# Fitting a minibinder to a Rieske domain

A surface made of strands and loops, with hydrophobic side chains lying among charged ones, poses a double problem. A binder has to cover the nonpolar groups while finding partners for the charges and backbone atoms that it shuts away from water. Here the surface belonged to a Rieske domain-containing protein from Spirochaetaceae, and the binder was a helical miniprotein of 93 residues. All structures and binding outcomes described here were computed, and none was measured.

Target sequence: MGLLGKKKKPEWVRVASVDDFHRSTMVKVGKHEYALYKLDDGFFCTQNSCSHEYSPLSEGIVMGDEVFCEKHGSRFNIKSGRVVNLPATEDIKTFDVKLEGSDIFIFVPPA

Starting binder sequence: SDREIAESLYLTFEGYALMIGQKVVRGREFKERSIRNGKQALRELRKNPKEAEKVRIKAGGKVYTVEEVINMSKEEFVKLARDMYEDYLRANQ

Co-folded model of the target and the binder:
Amino acid sequence: MGLLGKKKKPEWVRVASVDDFHRSTMVKVGKHEYALYKLDDGFFCTQNSCSHEYSPLSEGIVMGDEVFCEKHGSRFNIKSGRVVNLPATEDIKTFDVKLEGSDIFIFVPPA
Amino acid sequence: SDREIAESLYLTFEGYALMIGQKVVRGREFKERSIRNGKQALRELRKNPKEAEKVRIKAGGKVYTVEEVINMSKEEFVKLARDMYEDYLRANQ
């Protein structure tokens, strides 16, 4: 795969504290952006870009387990990554999240 | 299919309505833009009259047509949106 891209294996990366945000925020690992969500039953993580066109999902409105991209009117299920409605047609990536104390880790290629 | 497109447009309208009904206040311009975009989704749905006539917009124990919602005043739409959001909360408890 990557000659110069040595991010072959995901690992747990600390990205935030539980106290850093209210409902959602953007976090970076290297040059990649992720959306991090605080839902009623835990923390979840997706890619930060809407699959239709670039629009940061971290700036979208969280409604239950879905994020709504107001720019284009598509929803995605935060837990499964499944696209709910047009104009987006492709699912978004999700990433595992764990907590250690108040520290939030995501399972992604390191920087 | 025509049915899948209509369902998708309904969900876009619903997203904007629930956003307004949640009272996520970003000021008058955000609210007005959201009303406009929600109605526009219904106007796109209306372009397929066979699918549009099947749509029942339910809120607060009342049922509305696509045309009725498109023609609502801003204040009427906000009330509809609040009713839809309260129904949504009940359904997800």

At the start, the binder's first helix supplied most of the interface. Its Ser8, Leu11 and Thr12 met target Gly73, Arg75, Asn85 and Leu86, and its Glu14 formed a salt bridge with target Arg75. Further along, Tyr16, Leu18 and Met19 covered target Ile61, Met63, Phe68 and Glu70. Binder Phe30, in a loop, and Arg33, in helix 2, also reached that glutamate. Each step made one or more swaps in the working design, meaning the best binder so far, and was judged against it.

Step 1. If Tyr16Lys, Gln22Ser and Arg26His were made, binding was predicted to be compromised. Of these helix 1 residues, Tyr16 had been the most engaged, lying against target Phe68 and Glu70 and hydrogen-bonding to the Glu70 backbone, while the others only grazed the target. The variant had no reliable binding pose. Loss of the aromatic ring was a plausible cause, though it was not tested alone, and the swaps were dropped.

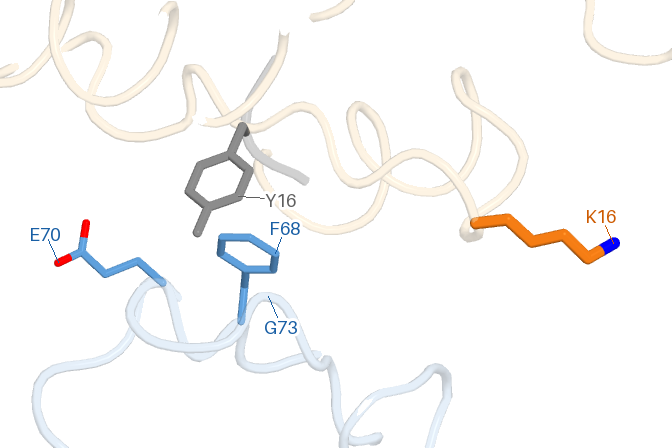
Tyr16Lys beside target Phe68, Glu70 and Gly73, with the old side chain in gray, the new one in orange and target residues in blue. These views use one predicted model apiece and draw its polar contacts as dashes; the text counts only contacts that most of the models share.

Step 2. Asn37Arg yielded a binder predicted to grip the target more firmly than the working design. Asn37, in helix 2, had made no lasting contact, whereas the arginine hydrogen-bonded to the backbone of target Glu70 and Lys71. Arginine's length and many hydrogen-bond donors probably suited the carbonyls of this loop. Binder Tyr16 also gained a hydrogen bond to the target Gly73 backbone. The swap was kept.

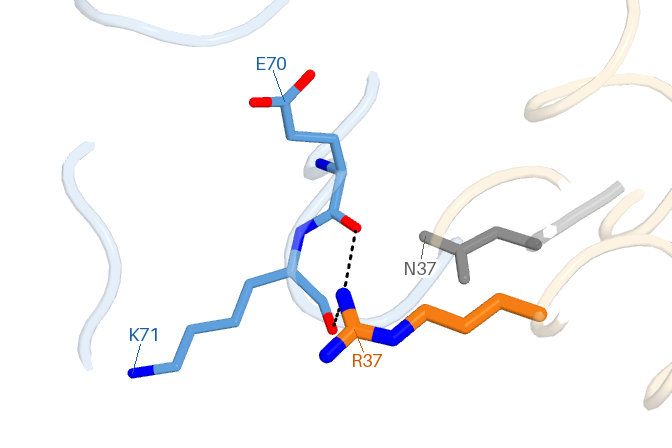
Asn37Arg with target Glu70 and Lys71.

Step 3. Glu14Met, Gly15Phe and Tyr88Phe together appeared highly detrimental to predicted binding and were discarded. Glu14 had paired with target Arg75, Gly15 had brushed target Phe68 and Arg75, and Tyr88, in helix 5, had just reached target Met63 and Gly64. No dependable complex emerged. A ring in place of glycine may have crowded helix 1 off the surface, but its effect could not be separated from the others.

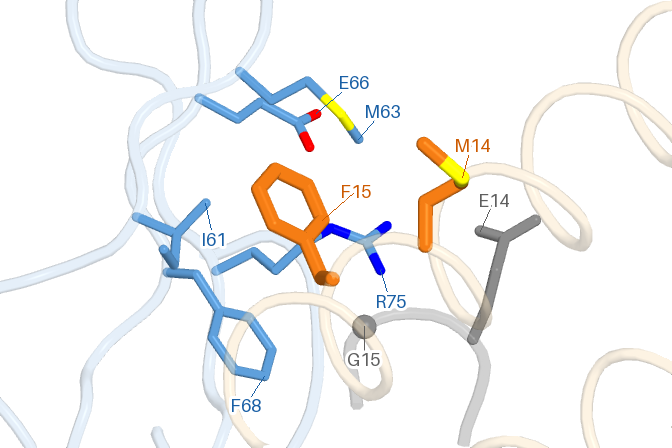
Gly15Phe and Glu14Met near target Ile61, Met63, Glu66, Phe68 and Arg75.

Step 4. For this target, the variant with Leu11Trp, Thr12Leu and Gly15Met was computed to be a far worse binder than the working design. Leu11 had rested on target Asn85, and Thr12 had hydrogen-bonded to that residue and to the target Leu86 backbone. The variant could not be placed with confidence and was set aside. All three swaps added bulk to helix 1 and one removed a hydroxyl, so crowding and lost hydrogen bonds were both possible causes.

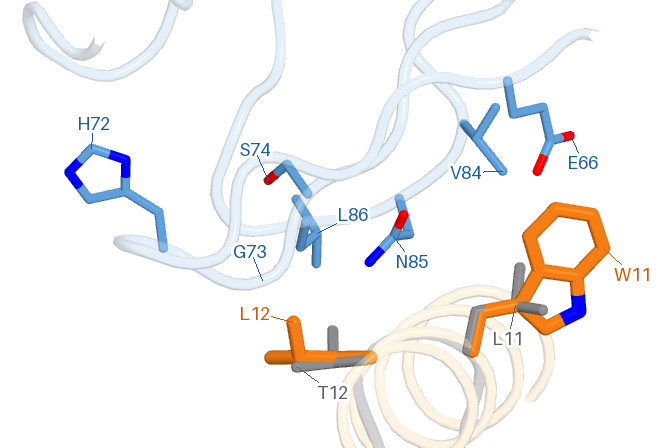
Leu11Trp and Thr12Leu among target residues including Gly73, Asn85 and Leu86.

Step 5. If the binder underwent Leu11Ala, its complex was expected to form less readily. Alanine preserved both the packing on target Asn85 and the hydrogen bond from the binder's backbone to target Arg75, but neighbouring Thr12 stopped packing against target Gly73. Leucine's larger side chain may have helped to seat this stretch of helix, and it was retained.

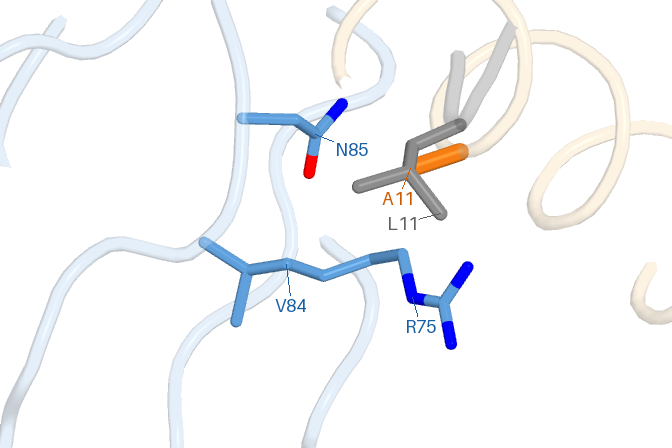
Leu11Ala with target Arg75, Val84 and Asn85.

Step 6. With Ser8Ala, modelled binding was severely compromised. Ser8, early in helix 1, had touched target Leu86 and hydrogen-bonded to its backbone, and the alanine variant found no convincing pose. Since alanine is serine without the hydroxyl, this single swap suggested that the small polar group helped anchor the helix. Serine stayed.

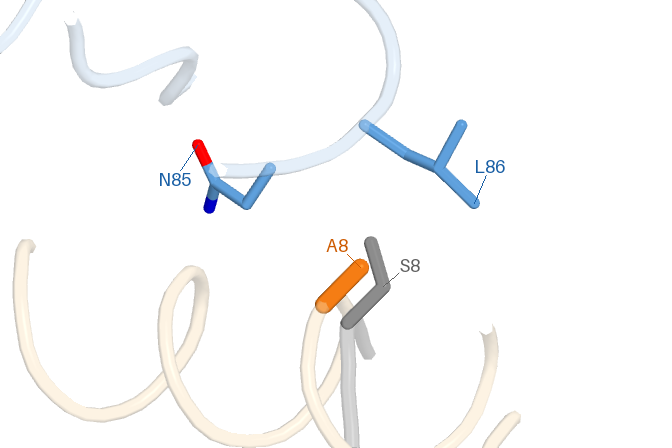
Ser8Ala beside target Asn85 and Leu86.

Step 7. Tyr88Asn yielded a binder expected to hold the target about as firmly as the working design. The tyrosine had only skimmed target Met63 and Gly64, and the shorter asparagine made no stable contact. Such a light touch apparently contributed little at this stage. The swap was not adopted.

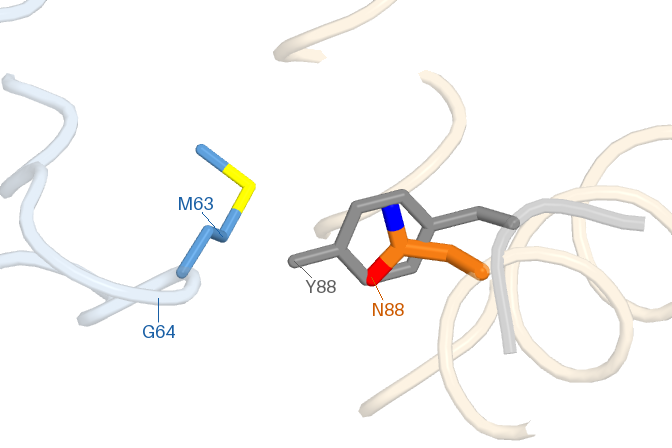
Tyr88Asn near target Met63 and Gly64.

Step 8. Ser8Ile, Thr12His and Leu18Met appeared very damaging to computed binding and were rejected. They removed the hydroxyls facing target Asn85 and Leu86 and replaced the leucine lying on target Met63. No trustworthy pose remained. The result agreed with step 6 on the value of Ser8, although any of the three swaps could have contributed.

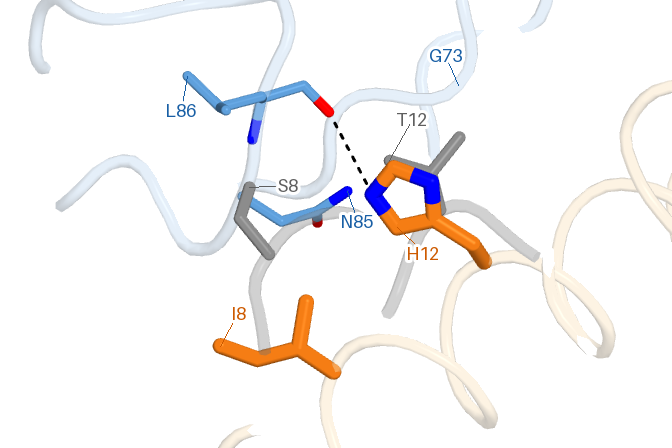
Thr12His and Ser8Ile with target Gly73, Asn85 and Leu86.

Step 9. The variant with Tyr16Asn and Arg37Lys was predicted to be a much poorer binder than the working design. Tyr16 had packed against target Phe68, Glu70 and Gly73, and both it and Arg37 had hydrogen-bonded to the backbone of the target loop. The variant had no credible placement and was dropped. Asparagine lacks the broad ring and lysine the forked set of donors, so both holds on the loop may have weakened.

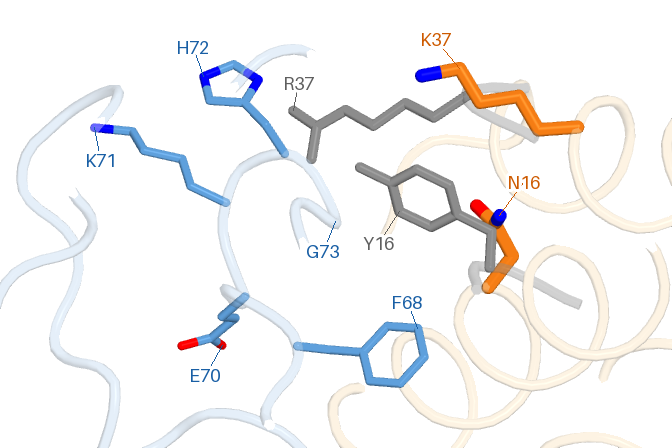
Tyr16Asn and Arg37Lys beside target Phe68, Glu70, Lys71, His72 and Gly73.

Step 10. Once the binder underwent Met19His and Glu53Arg, its complex was predicted to form more readily. His19 kept methionine's packing on target Phe68 and Glu70 but gave up target Ile61, which binder Tyr85 now touched. Binder Arg33 regained its salt bridge to target Glu70, and Thr12 its hydrogen bond to the target Gly73 backbone. A polar ring may suit a spot between an aromatic and an acid, but Arg53, in helix 3, could have helped too, although neither it nor Glu53 held any steady contact. Both swaps were carried forward.

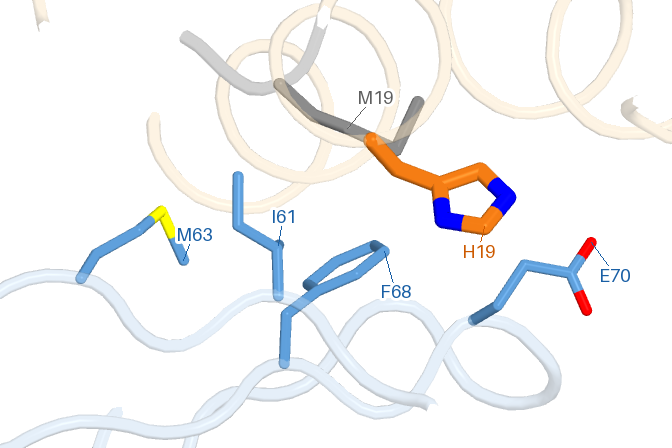
Met19His with target Ile61, Met63, Phe68 and Glu70.

Step 11. If Ile35Leu were made, binding was expected to suffer. Neither side chain at this helix 2 position engaged the target steadily, yet binder Tyr88 lost a hydrogen bond that it had by then formed to the target Gly64 backbone. The local contacts did not explain the result. Isoleucine was retained.

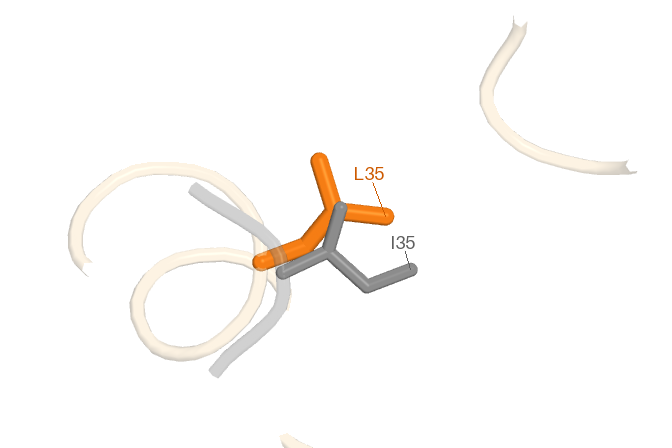
Ile35Leu, with no target residue near enough to be drawn.

Step 12. Glu14Tyr, Tyr85Glu and Tyr88Leu yielded a binder with a far weaker predicted grip. Glu14 had paired with target Arg75, while in helix 5 Tyr85 had lain on target Ile61 and Tyr88 on target Met63. No reliable pose was found, and the swaps were discarded. A carboxylate beside nonpolar Ile61 may have been costly, though the step did not isolate it.

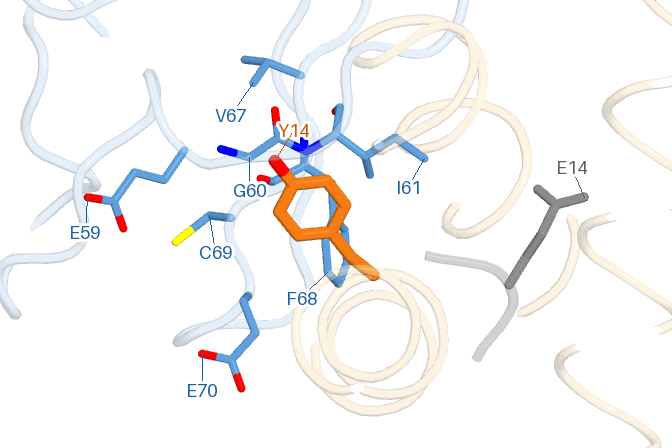
Glu14Tyr with target residues including Ile61, Phe68 and Glu70.

Step 13. Ser8Asn, Leu18Glu and Arg37Ile appeared strongly detrimental to modelled binding and were not kept. Ser8 and Arg37 had hydrogen-bonded to the target backbone at Leu86 and Lys71, respectively, and Leu18 had covered target Met63. The variant's position on the target was uncertain, perhaps because both polar anchors were altered while a charge entered a hydrophobic contact.

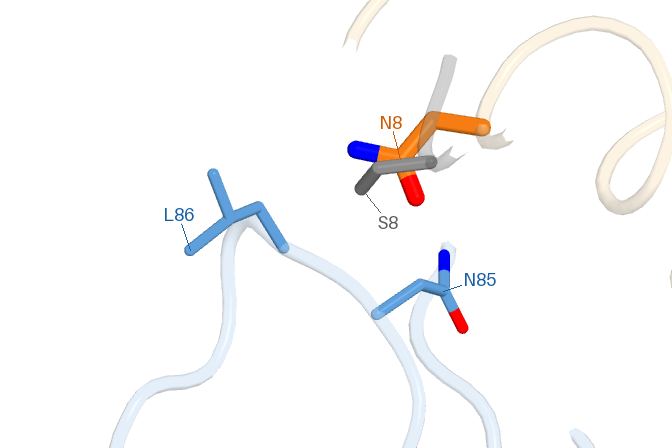
Ser8Asn near target Asn85 and Leu86.

Step 14. Against this target, the variant with Asp2Glu and Gln22Arg was computed to be a far worse binder than the working design. In helix 1, position 2 had no lasting contact before or after, and Arg22 leaned on target Ile61 just as glutamine had. A charge may have been unwelcome there, but the contacts did not account for so large a loss. The pair was dropped.

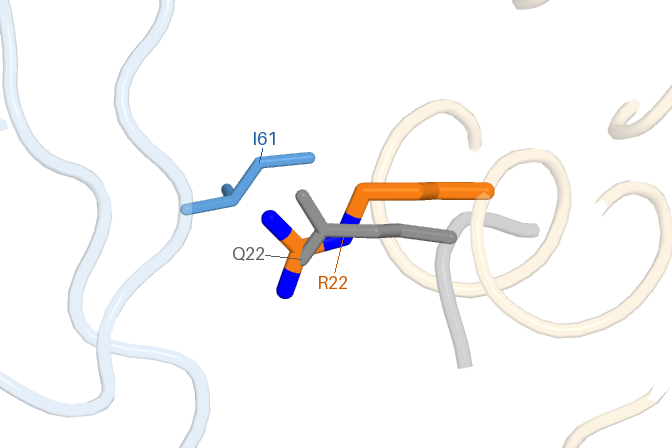
Gln22Arg beside target Ile61.

Step 15. If the binder underwent Leu11Asp, Arg33Leu and Ser34Gln, its complex was expected to form much less readily. Leu11 had packed against target Arg75 and Asn85, while Arg33 and Ser34 had held target Glu70 through a salt bridge and a hydrogen bond. The variant gave no dependable pose and was rejected. Lost packing in helix 1 and lost charge pairing in helix 2 could each have mattered.

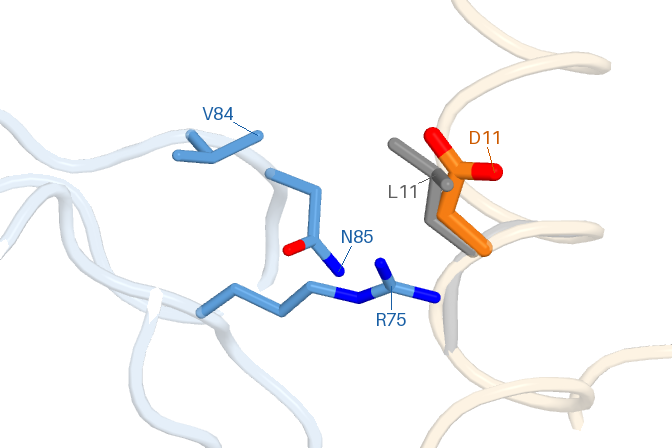
Leu11Asp with target Arg75, Val84 and Asn85.

Step 16. With Asp2Glu, Glu14Lys and Glu67Asp, binding was predicted to improve. Position 14 exchanged its salt bridge with target Arg75 for packing on target Met63, which lysine's long hydrocarbon stem can provide, and the pose shifted. Binder Ser8 moved its hydrogen bond from the target Leu86 backbone to Arg75, while binder Leu11 lost its backbone bond to Arg75 and its contact with target Asn85. Binder Leu18 gained target Ile61, and Tyr88 bonded to the target Val62 backbone. The charge reversal plausibly drove the shift, since binder positions 2 and 67 (helix 4) made no steady contact, but it was not tested alone. All three swaps were kept.

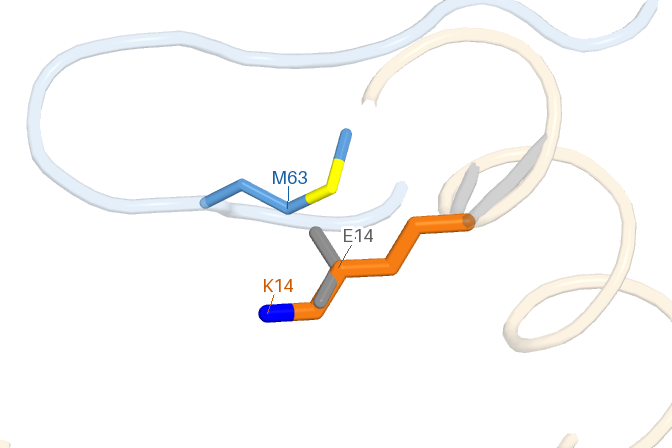
Glu14Lys beside target Met63, with the earlier binder laid onto the new pose.

Step 17. Gly15Asp, Leu18Ile and Asn92Gln yielded a binder predicted to grip far less firmly. Gly15 had sat lightly against target Ile61, Met63 and Phe68, Leu18 had packed on the first two, and Asn92, in the terminal loop, had grazed target Arg23. No convincing complex resulted, and the swaps were set aside. Aspartate may have pushed a charge into the hydrophobic patch, although the other changes could share the blame.

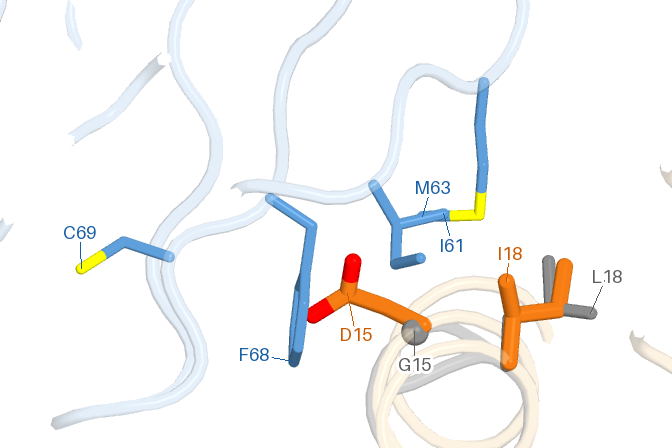
Gly15Asp and Leu18Ile with target Ile61, Met63, Phe68 and Cys69.

Step 18. Gln22Met, Arg33Pro and Asn92Arg appeared detrimental to predicted binding and were not adopted. Met22 still touched target Ile61, but Pro33, a poor helix former, lost the salt bridge to target Glu70, and Arg92 lay against the like-charged target Arg23. Binder Tyr16 also lost its bond to the target Glu70 backbone. Together these costs probably outweighed a new hydrogen bond between binder Thr12 and target Arg75.

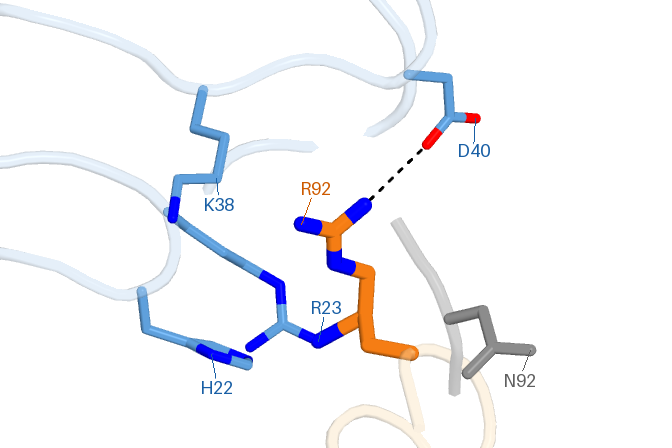
Asn92Arg near target His22, Arg23, Lys38 and Asp40.

The best design overall came from step 16 and carried Asp2Glu, Glu14Lys, Met19His, Asn37Arg, Glu53Arg and Glu67Asp. It was predicted to bind far better than the starting design, and its interface was modelled with confidence.

Final binder sequence: SEREIAESLYLTFKGYALHIGQKVVRGREFKERSIRRGKQALRELRKNPKEARKVRIKAGGKVYTVDEVINMSKEEFVKLARDMYEDYLRANQ

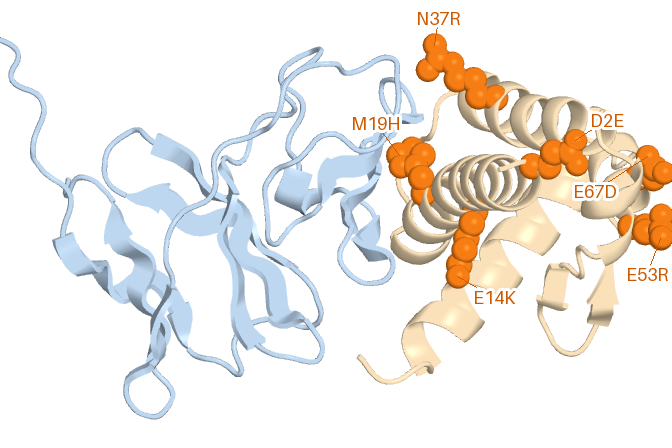
The final complex, with the target in pale blue, the binder in pale orange and side chains that differ from the start as orange spheres.

For this target, the predictions favored hydrophobic cover on the strands and polar anchors around it. Binder Leu18, Lys14, Gln22 and Tyr88 offered carbon surfaces to target Ile61, Val62 and Met63, and the original salt bridge at binder position 14 was dispensable. Target Phe68 and the loop from Glu70 to Gly73 were best served by a hydrogen-bonding aromatic at binder position 16, with His19 alongside. Arginine was favored at position 33 to pair with target Glu70 and at position 37 to reach the loop backbone. Near target Arg75, the preferred binder residues were a small hydroxyl-bearing serine at position 8 and leucine at position 11.

Single swaps gave the clearest support to binder Ser8, Leu11 and Arg37, and to Ile35 away from the interface. More tentatively, because the changes came in groups, the predictions argued against enlarging Gly15, removing the Tyr16 ring or the Thr12 hydroxyl, placing acids against the hydrophobic strands, and putting arginine at binder position 22 or beside target Arg23.